Designing an antibody Fv against an ArsR family regulator

The target is an ArsR family transcriptional regulator from Bacilli, or possibly one domain of it.

Target sequence: MTLEQKNDLQRVKIFNALADEKRINIIRILSQQENCPRCTDIGRSLGISKSNGSYHLKILSDAQLVTIKREGVTKYVSLNTEMFKQYLPGFLATL

Starting Fv: VH: EVQLVESGGGLVQPGGSLRLSCAASGFILRGFNLNWVRQAPGKGLEWVGEIRKEALDFTTHYAESVKGRFTISRDDSKNSLYLQMNSLKTEDTAVYYCARLPRLVLSSGDPEDGESPWGQGTTVTVSS VL: DIVMTQTPLSLSVTPGQPASISCKSSQSLRLINNITLLNWVLQKPGQSPQRLIYEVSNRDSGVPDRFSGSGSGTDFTLKISRVEAEDVGVYYCMQLKTLTTFGQGTKLEIK

A model of the two together, with the target as the first chain:
């Protein structure tokens, strides 16, 4: 698989992950956060169930747009800003 | 201890220029958006502008009253924020504060997250 | 720009009595369903401003529970259930949805 083919596969994942209003709002919340909120705090902010929040966060994580870190029973979310710089330069500033 | 300290205020004539500095300590500036807020004598608080963090491309925004005359910059390697003020007017006379003004305060593991520190202010007087 | 209008601009209160400050925005401050970007800031005499309330109703660390914030959309209220001498100063509402704008401030004095 060529580098261009690998990049296009990643682009497809990214566009599919961002093709949802709730996932755009997750990115908006994370871009306006100064640090890594709990996954439950993001779900609460959106007014969605825990399972629906986990579903959306997994899609973003599989596209490498966010990183989910577990510490004990608590999950934290951080924005993968390098992925946005590489594939979507300037996008975060529009939110 | 999270702190912001302004410096560089003074007396300047109308049409002149002045550069304010804001030194941060107790936190690493790179991860935070930063703001200038001013207060004219006997008046309320007026937002001057912001500079966003590196992850948001250092984008700047300004109040209409200062647009085109003031420039905000940062040097994350020196943990410092700057305000370049040009074409100063008497109505720019104020105490100038640097501040973190976080939009969202969500729970995290980092105790410095979500804090909203303000400096002590530096006085700029624009007078003949 | 979002205009923030505070009333009253000055308030003189007998110690132990309640106080109420109104803040109205020219546009909704709602970012998303459960997030509204309205803060309250207090500037005590001779001091720098300090955040009091964030996101409408959340008290900052060390803020007494006699302070409460409420409201939605464009209409917001800060209440002090029993005013104390240490509460004197100027109270500002501020919006963070589109850039940042402060209200005019409400000066609280003790009668």
């Amino acid at each position: 698989m060529t580098l261009e083919q690998k990049n296009d596969l990643q682009r497809v994942k990214i566009f599919n992950a961002l093709a949802d209003e709730k996932r755009i709002n997750i990115i908006r919340i994370l871009s306006q956060q100064e640090n890594c909120p709990r996954c439950t705090d993001i779900g609460r902010s959106l007014g969605i169930s825990k399972s629906n929040g986990s579903y959306h966060l997994k899609i973003l994580s599989d596209a490498q747009l966010v990183t989910i870190k577990r510490e004990g029973v608590t999950k934290y979310v951080s924005l993968n800003t390098e992925m946005f710089k590489q594939y979507l330069p300037g996008f975060l500033a529009t939110l | 201890e999270v702190q912001l300290v302004e410096s560089g205020g003074g007396l300047v004539q109308p049409g002149g220029s002045l550069r304010l500095s804001c030194a941060a300590s107790g936190f690493i500036l790179r991860g935070f958006n930063l703001n200038w807020v001013r207060q004219a004598p006997g008046k309320g608080l007026e937002w001057v502008g912001e500079i966003r963090k590196e992850a948001l491309d250092f984008t700047t925004h300004y109040a209409e009253s200062v647009k085109g005359r003031f420039t905000i910059s940062r040097d994350d390697s020196k943990n410092s924020l700057y305000l370049q003020m040009n074409s100063l007017k008497t109505e720019d006379t104020a105490v100038y504060y640097c501040a973190r003004l976080p939009r969202l305060v969500l729970s995290s593991g980092d105790p410095e997250d979500g804090e909203s520190p303000w400096g002590q202010g530096t006085t700029v007087t624009v007078s003949s | 720009d979002i205009v923030m209008t505070q009333t009253p601009l000055s308030l003189s209160v007998t110690p132990g009595q309640p106080a109420s400050i109104s803040c109205k925005s020219s546009q909704s401050l709602r970012l998303i369903n459960n997030i509204t970007l309205l803060n309250w800031v207090l500037q005590k005499p001779g001091q720098s401003p300090q955040r009091l309330i964030y996101e409408v109703s959340n008290r900052d660390s060390g803020v007494p529970d006699r302070f409460s914030g409420s409201g939605s959309g464009t209409d917001f209220t800060l209440k002090i259930s029993r005013v104390e001498a240490e509460d004197v100063g100027v109270y500002y509402c501020m919006q963070l949805k589109t850039l940042t704008t402060f209200g005019q401030g409400t000066k609280l004095e003790i009668k």

The site includes helical residues such as I29, Q32, S45 and L46, the Q33 to R38 loop, and a patch around L79, T81 and L92. Every structure and outcome here comes from computation, and none from experiment. Binder residues carry VH or VL; unlabelled residues are the target's. Numbering is sequential along each chain. Each candidate is built on, and compared with, the best design so far, called the template.

1. What should we expect from VH L104R + VH S108F, when the leucine rests against I29 and Q32 and the serine grazes N35, C36, P37 and Y76? Result: Binding is predicted to be greatly impaired. No reliable pose emerges. Burying a charge or crowding the loop could be responsible.

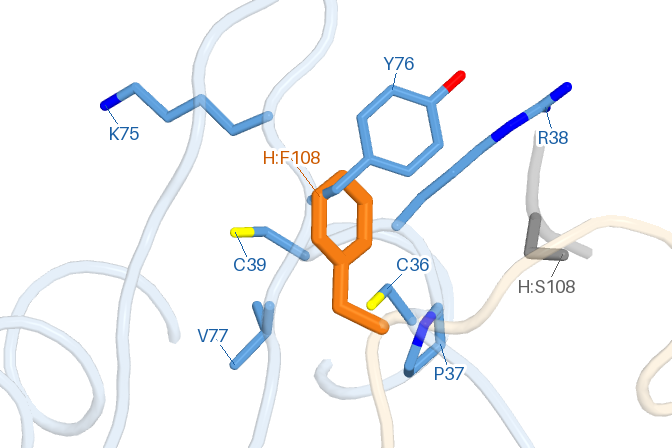
VH S108F overlaid on the template's pose near target C36, P37 and Y76, with the old side chain gray, the new orange and target residues blue. Only one of the repeated predictions is pictured each time, with dashes for its possible hydrogen bonds; the description keeps to bonds found in a majority of the models.

2. Would VH L56F + VH L104Y mature affinity, replacing one leucine against L92 and another against I29 and Q32? Result: No, predicted affinity erodes sharply. The pose is again uncertain. Either ring may be too bulky for its place.

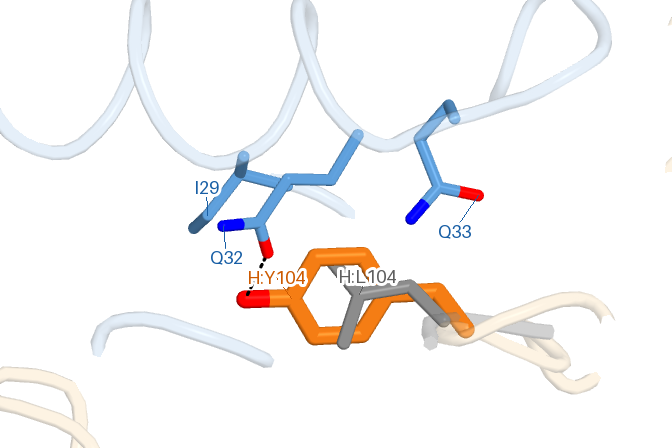
VH L104Y beside target I29, Q32 and Q33.

3. Is VH R100N + VH P102Q bad news for binding, given that the arginine forms a salt bridge with E34 and the proline lies against it? Result: Yes, modelled binding suffers. There is no dependable pose, but neutral asparagine cannot keep the salt bridge, a plausible cost.

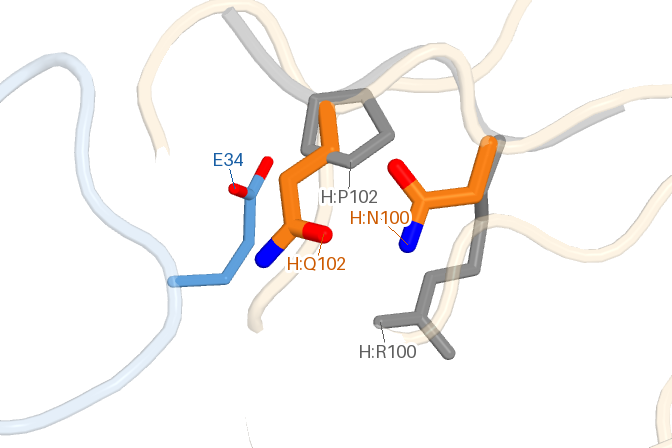
VH R100N + VH P102Q near target E34.

4. Does VH L56I gain or lose affinity by reshaping the side chain that meets L92? Result: Neither; predicted affinity is about the same, and the template stays. Isoleucine still meets L92, suggesting that either isomer serves, although VH R52 loses its hydrogen bond to A93 and VL I35 leaves I29.

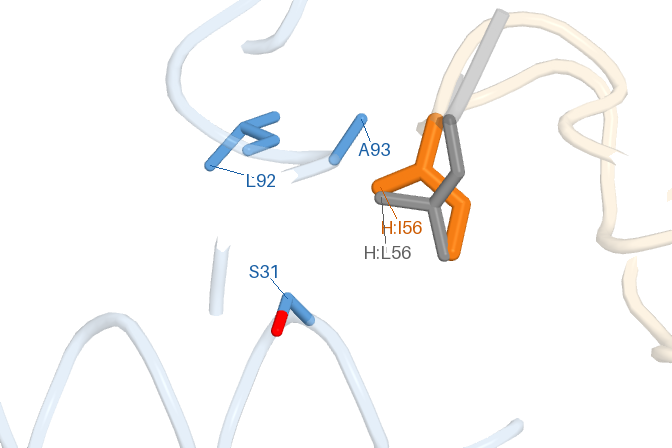
VH L56I with target S31, L92 and A93.

5. How should VL N33P compare with the template, whose asparagine hydrogen bonds to the L46 backbone? Result: Binding is expected to improve, and this becomes the template. Proline trades that bond for packing against L46, while VH R103 gains a hydrogen bond to Q32. The ring may suit this nonpolar neighbour and stiffen CDR-L1.

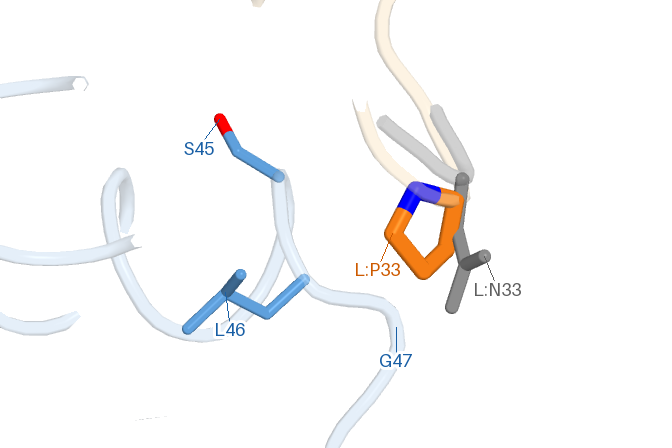
VL N33P beside target S45, L46 and G47.

6. Would VH A55M, lengthening a CDR-H2 side chain that touches T81, mature affinity? Result: Yes, predicted affinity rises, and the substitution is kept. Methionine reaches S31, L79 and L92 as well as T81. Its flexible, nonpolar chain probably fills space that alanine leaves empty.

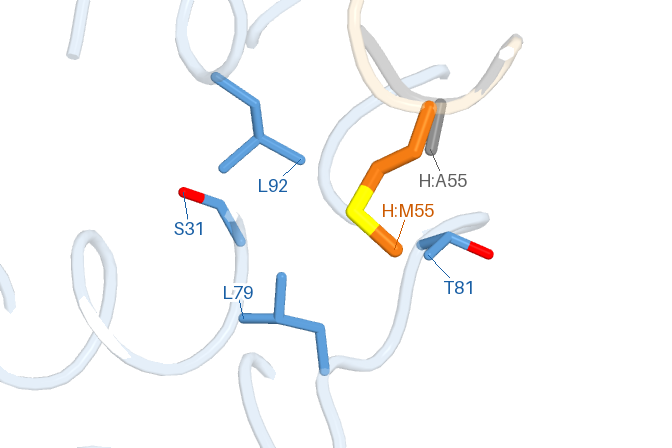
VH A55M among target S31, L79, T81 and L92.

7. Is VH T59I + VL N34H bad news? The threonine skims A93, while the asparagine sits against S45 and hydrogen bonds to the R44 and S45 backbones. Result: Yes, computed binding suffers. Isoleucine remains peripheral. Histidine keeps the S45 contacts and reaches G47 but loses the R44 bond, and VH R52 loses its bond to A93. Either loss could matter.

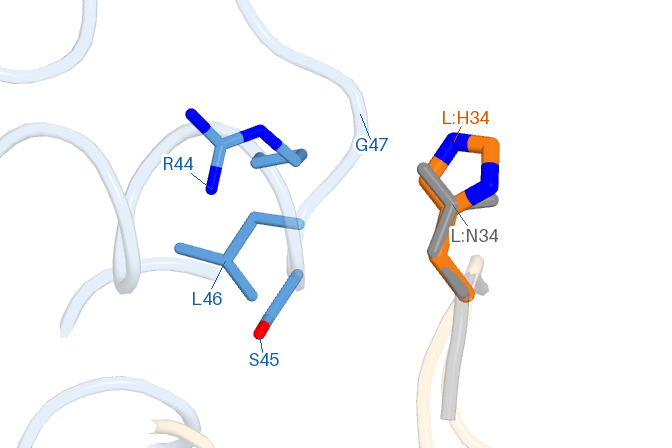
VL N34H alongside target R44 through G47.

8. Does VH F32I + VH L104V gain or lose affinity, with the phenylalanine currently against E34 and the leucine against I29 and Q32? Result: It gains predicted affinity, and both substitutions carry forward. Isoleucine retains E34, while valine keeps Q32 and gives up I29. Smaller side chains may fit more easily, but the contacts do not explain the gain.

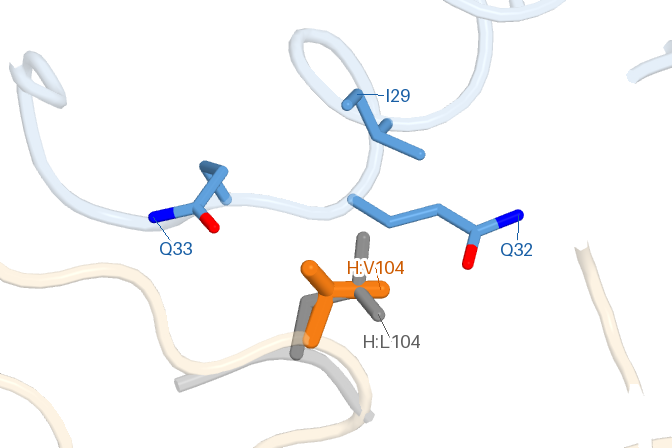
VH L104V beside target I29, Q32 and Q33.

9. What is the outlook for VH R52F + VL I32F, when the arginine hydrogen bonds to the A93 backbone and the isoleucine touches N25, I29 and S45? Result: Binding is predicted to weaken. VH F52 finds no stable partner. VL F32 keeps N25 and I29 and exchanges S45 for R28 and L46, while VL L31 loses R28. The missing hydrogen bond or crowding in CDR-L1 may be the cost.

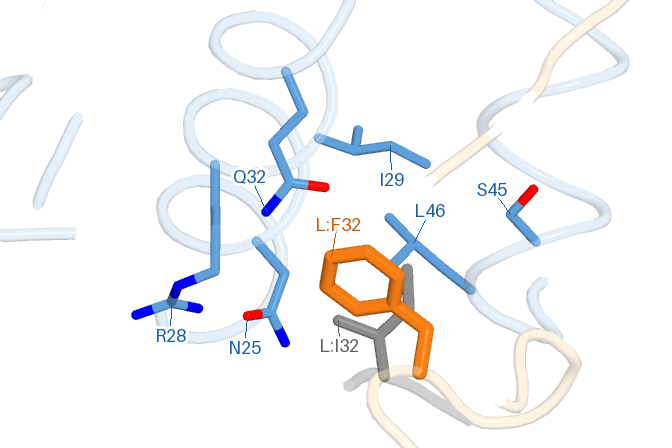
VL I32F among target N25, R28, I29 and L46.

10. Would VH S108V + VL N34E mature affinity? The serine brushes N35, C36 and Y76, and the asparagine bonds to the R44 and S45 backbones. Result: No, modelled affinity falls steeply. Valine makes no lasting contact, and glutamate lies against L46 and G47 with neither hydrogen bond. VL I32 also loses I29 and S45, suggesting that CDR-L1 is unseated.

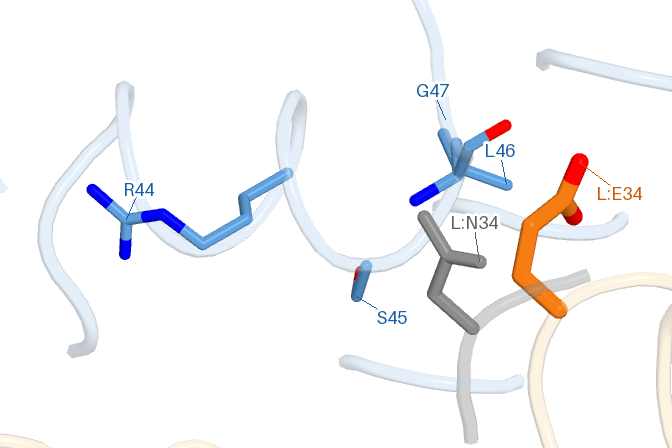
VL N34E alongside target R44 through G47.

11. Is VH L106I + VL I32D bad news? The leucine contacts Q33 and P37, its backbone bonding to Q33, and the isoleucine covers N25, I29 and S45. Result: Yes, predicted binding suffers. VH I106 meets I29, Q33, D41 and S45 without that bond. VL D32 gains a salt bridge with K22 and a hydrogen bond to N25 but leaves I29 and S45, and VL N34 loses its R44 bond. The new polar contacts apparently cannot repay these losses.

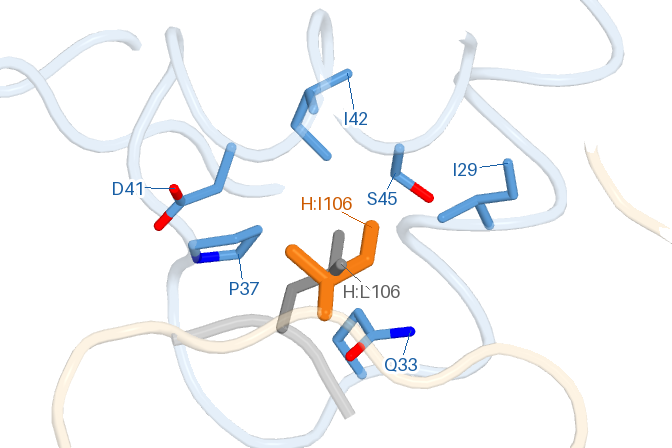
VH L106I among target I29, Q33, P37, D41 and S45.

12. Does VL N34D gain or lose affinity, putting a similarly shaped acid where asparagine bonds to the R44 and S45 backbones? Result: It loses a great deal of predicted affinity. The S45 contacts survive, but the R44 bond goes. Asparagine's amide can donate a hydrogen bond to a backbone carbonyl, whereas aspartate cannot and may be repelled. This lone substitution points to the amide's importance, consistent with the histidine and glutamate candidates.

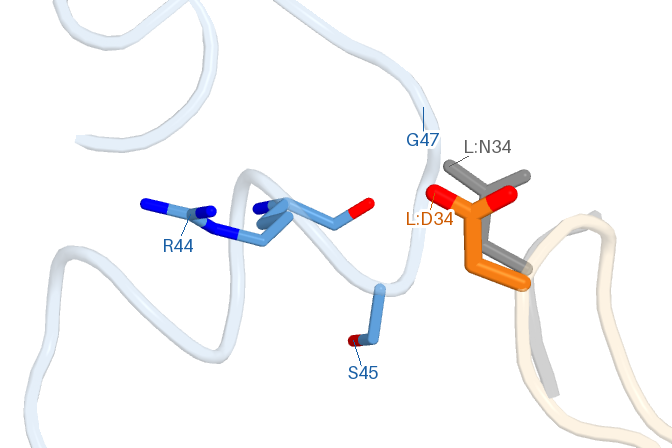
VL N34D with target R44, S45 and G47.

13. What should we expect from VH N33S + VH M55A, when the asparagine only grazes E34 and the methionine lies against L79, T81 and L92? Result: Binding is computed to be impaired. Serine likewise grazes E34, while alanine loses L79 and scarcely reaches the other two. Together with candidate 6, this suggests that filling the patch matters.

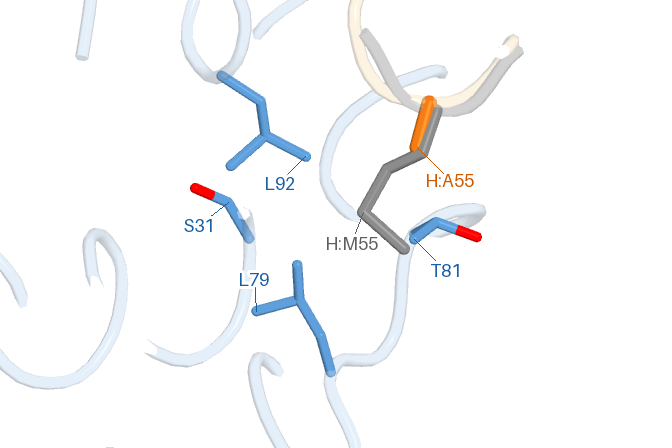
VH M55A among target S31, L79, T81 and L92.

14. Would VH S107P + VH D113A mature affinity, replacing CDR-H3 residues that hydrogen bond to R38 and N35 respectively? Result: Yes, predicted affinity improves, and both join the template. Those bonds disappear, but proline rests on D41, alanine stays against N35, and VH P102 gains contact with E34. A stiffer loop or the removal of a negative charge may help; the pair cannot tell us which.

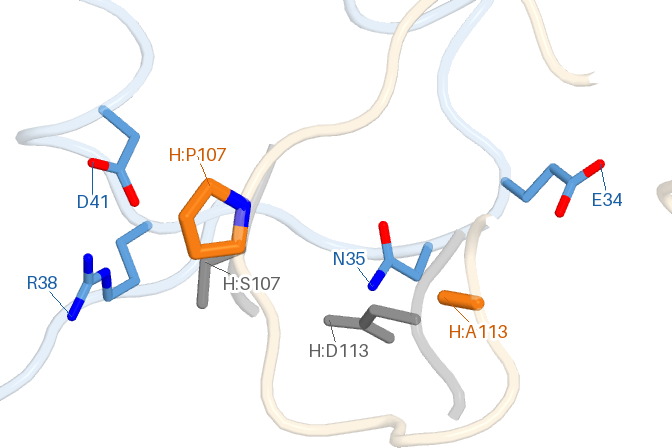
VH S107P + VH D113A near target E34, N35, R38 and D41.

15. Is VH D57H + VL I32Q bad news, with the aspartate just reaching G90 and A93 and the isoleucine against N25, I29 and S45? Result: Yes, modelled binding suffers badly. Histidine hydrogen bonds to the G90 backbone and glutamine to N25, but glutamine leaves S45 and VL L31 leaves R28. Burying a polar group beside I29 may be costly, though the contacts hardly explain so large a drop.

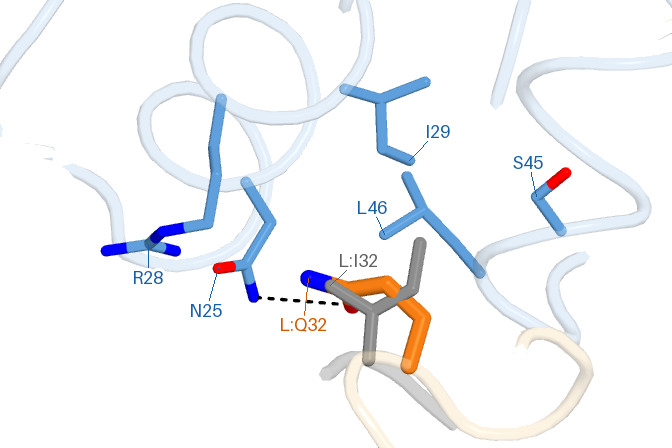
VL I32Q among target N25, R28, I29, S45 and L46.

16. Does VH D57S + VH L106S gain or lose affinity? The aspartate skims G90 and A93, while the leucine contacts Q33 and P37 and bonds to Q33 through its backbone. Result: It loses predicted affinity. VH S57 has no consistent partner, and VH S106 merely brushes Q33. Losing the leucine's contacts seems the likelier cause.

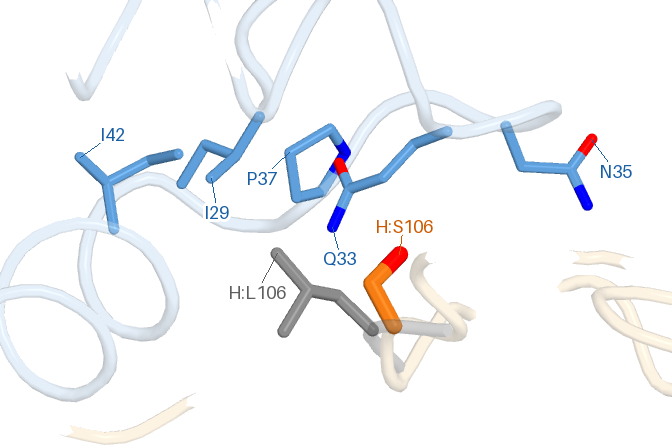
VH L106S near target Q33, N35 and P37.

17. How should VL I32D + VL I35L fare, when the first isoleucine touches N25, I29 and S45 and the second touches S45? Result: Binding is expected to be much weaker. Aspartate hydrogen bonds to N25 and meets L46, leucine meets I29, and neither holds S45. As in candidate 11, a charge may sit poorly on this partly nonpolar surface, though the leucine could contribute.

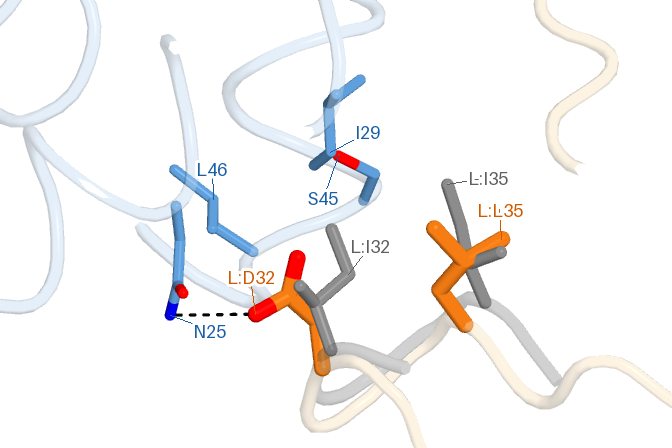
VL I32D + VL I35L with target N25, I29, S45 and L46.

18. Would VH V105Q + VL I32V mature affinity, where the valine grazes Q33 and the isoleucine meets N25, I29 and S45? Result: Yes, computed affinity rises, and both are kept. Glutamine stays marginal, while VL V32 retains those partners and adds L46. VH V104 also gains a backbone hydrogen bond with Q32. The smaller VL side chain may allow closer seating, but neither substitution is tested alone.

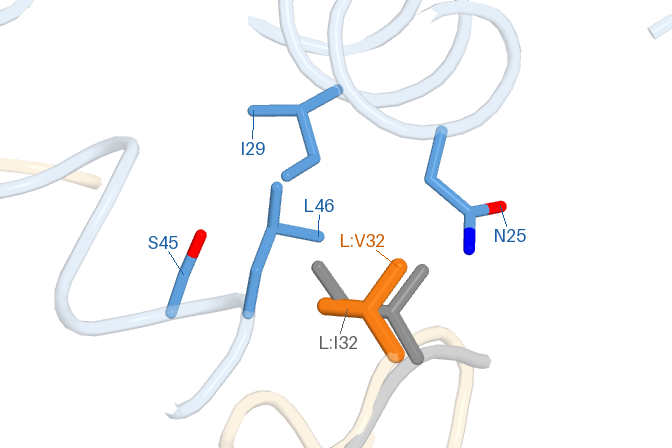
VL I32V with target N25, I29, S45 and L46.

Candidate 18 is the best overall, with a confidently modelled interface and far better predicted binding than the start. It carries VH F32I + A55M + L104V + V105Q + S107P + D113A and VL I32V + N33P.

Final Fv: VH: EVQLVESGGGLVQPGGSLRLSCAASGFILRGINLNWVRQAPGKGLEWVGEIRKEMLDFTTHYAESVKGRFTISRDDSKNSLYLQMNSLKTEDTAVYYCARLPRVQLPSGDPEAGESPWGQGTTVTVSS VL: DIVMTQTPLSLSVTPGQPASISCKSSQSLRLVPNITLLNWVLQKPGQSPQRLIYEVSNRDSGVPDRFSGSGSGTDFTLKISRVEAEDVGVYYCMQLKTLTTFGQGTKLEIK

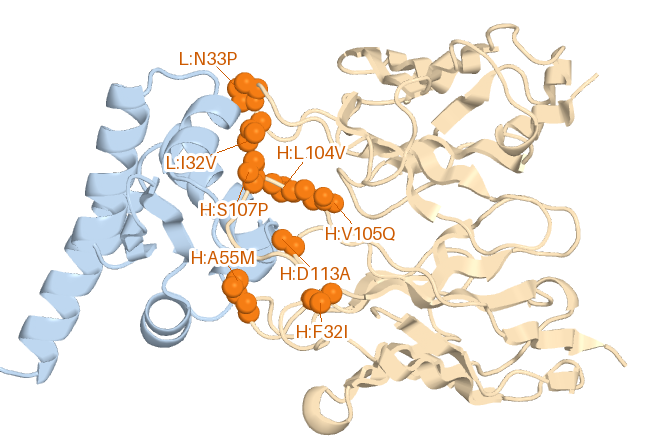
The final complex, with the target pale blue, the binder pale orange and side chains that differ from the start as orange spheres.

What, then, does this target want? In CDR-L1, the predictions favor proline at VL 33 against L46 and asparagine at VL 34 bonding to the R44 and S45 backbones. In CDR-H2, they favor methionine at VH 55 across L79, T81 and L92, with leucine or isoleucine at VH 56. Single substitutions support each of these choices.

Paired substitutions suggest the rest less firmly: compact aliphatic side chains at VL 32 and VH 104, leucine at VH 106 against P37, proline at VH 107 against D41, and arginines at VH 52 and VH 100 for the A93 backbone and E34. The predictions argue against acids at VL 34, polar or aromatic residues at VL 32, bulky ones at VH 104, and trimming VH 55 or VH 106 to a small side chain.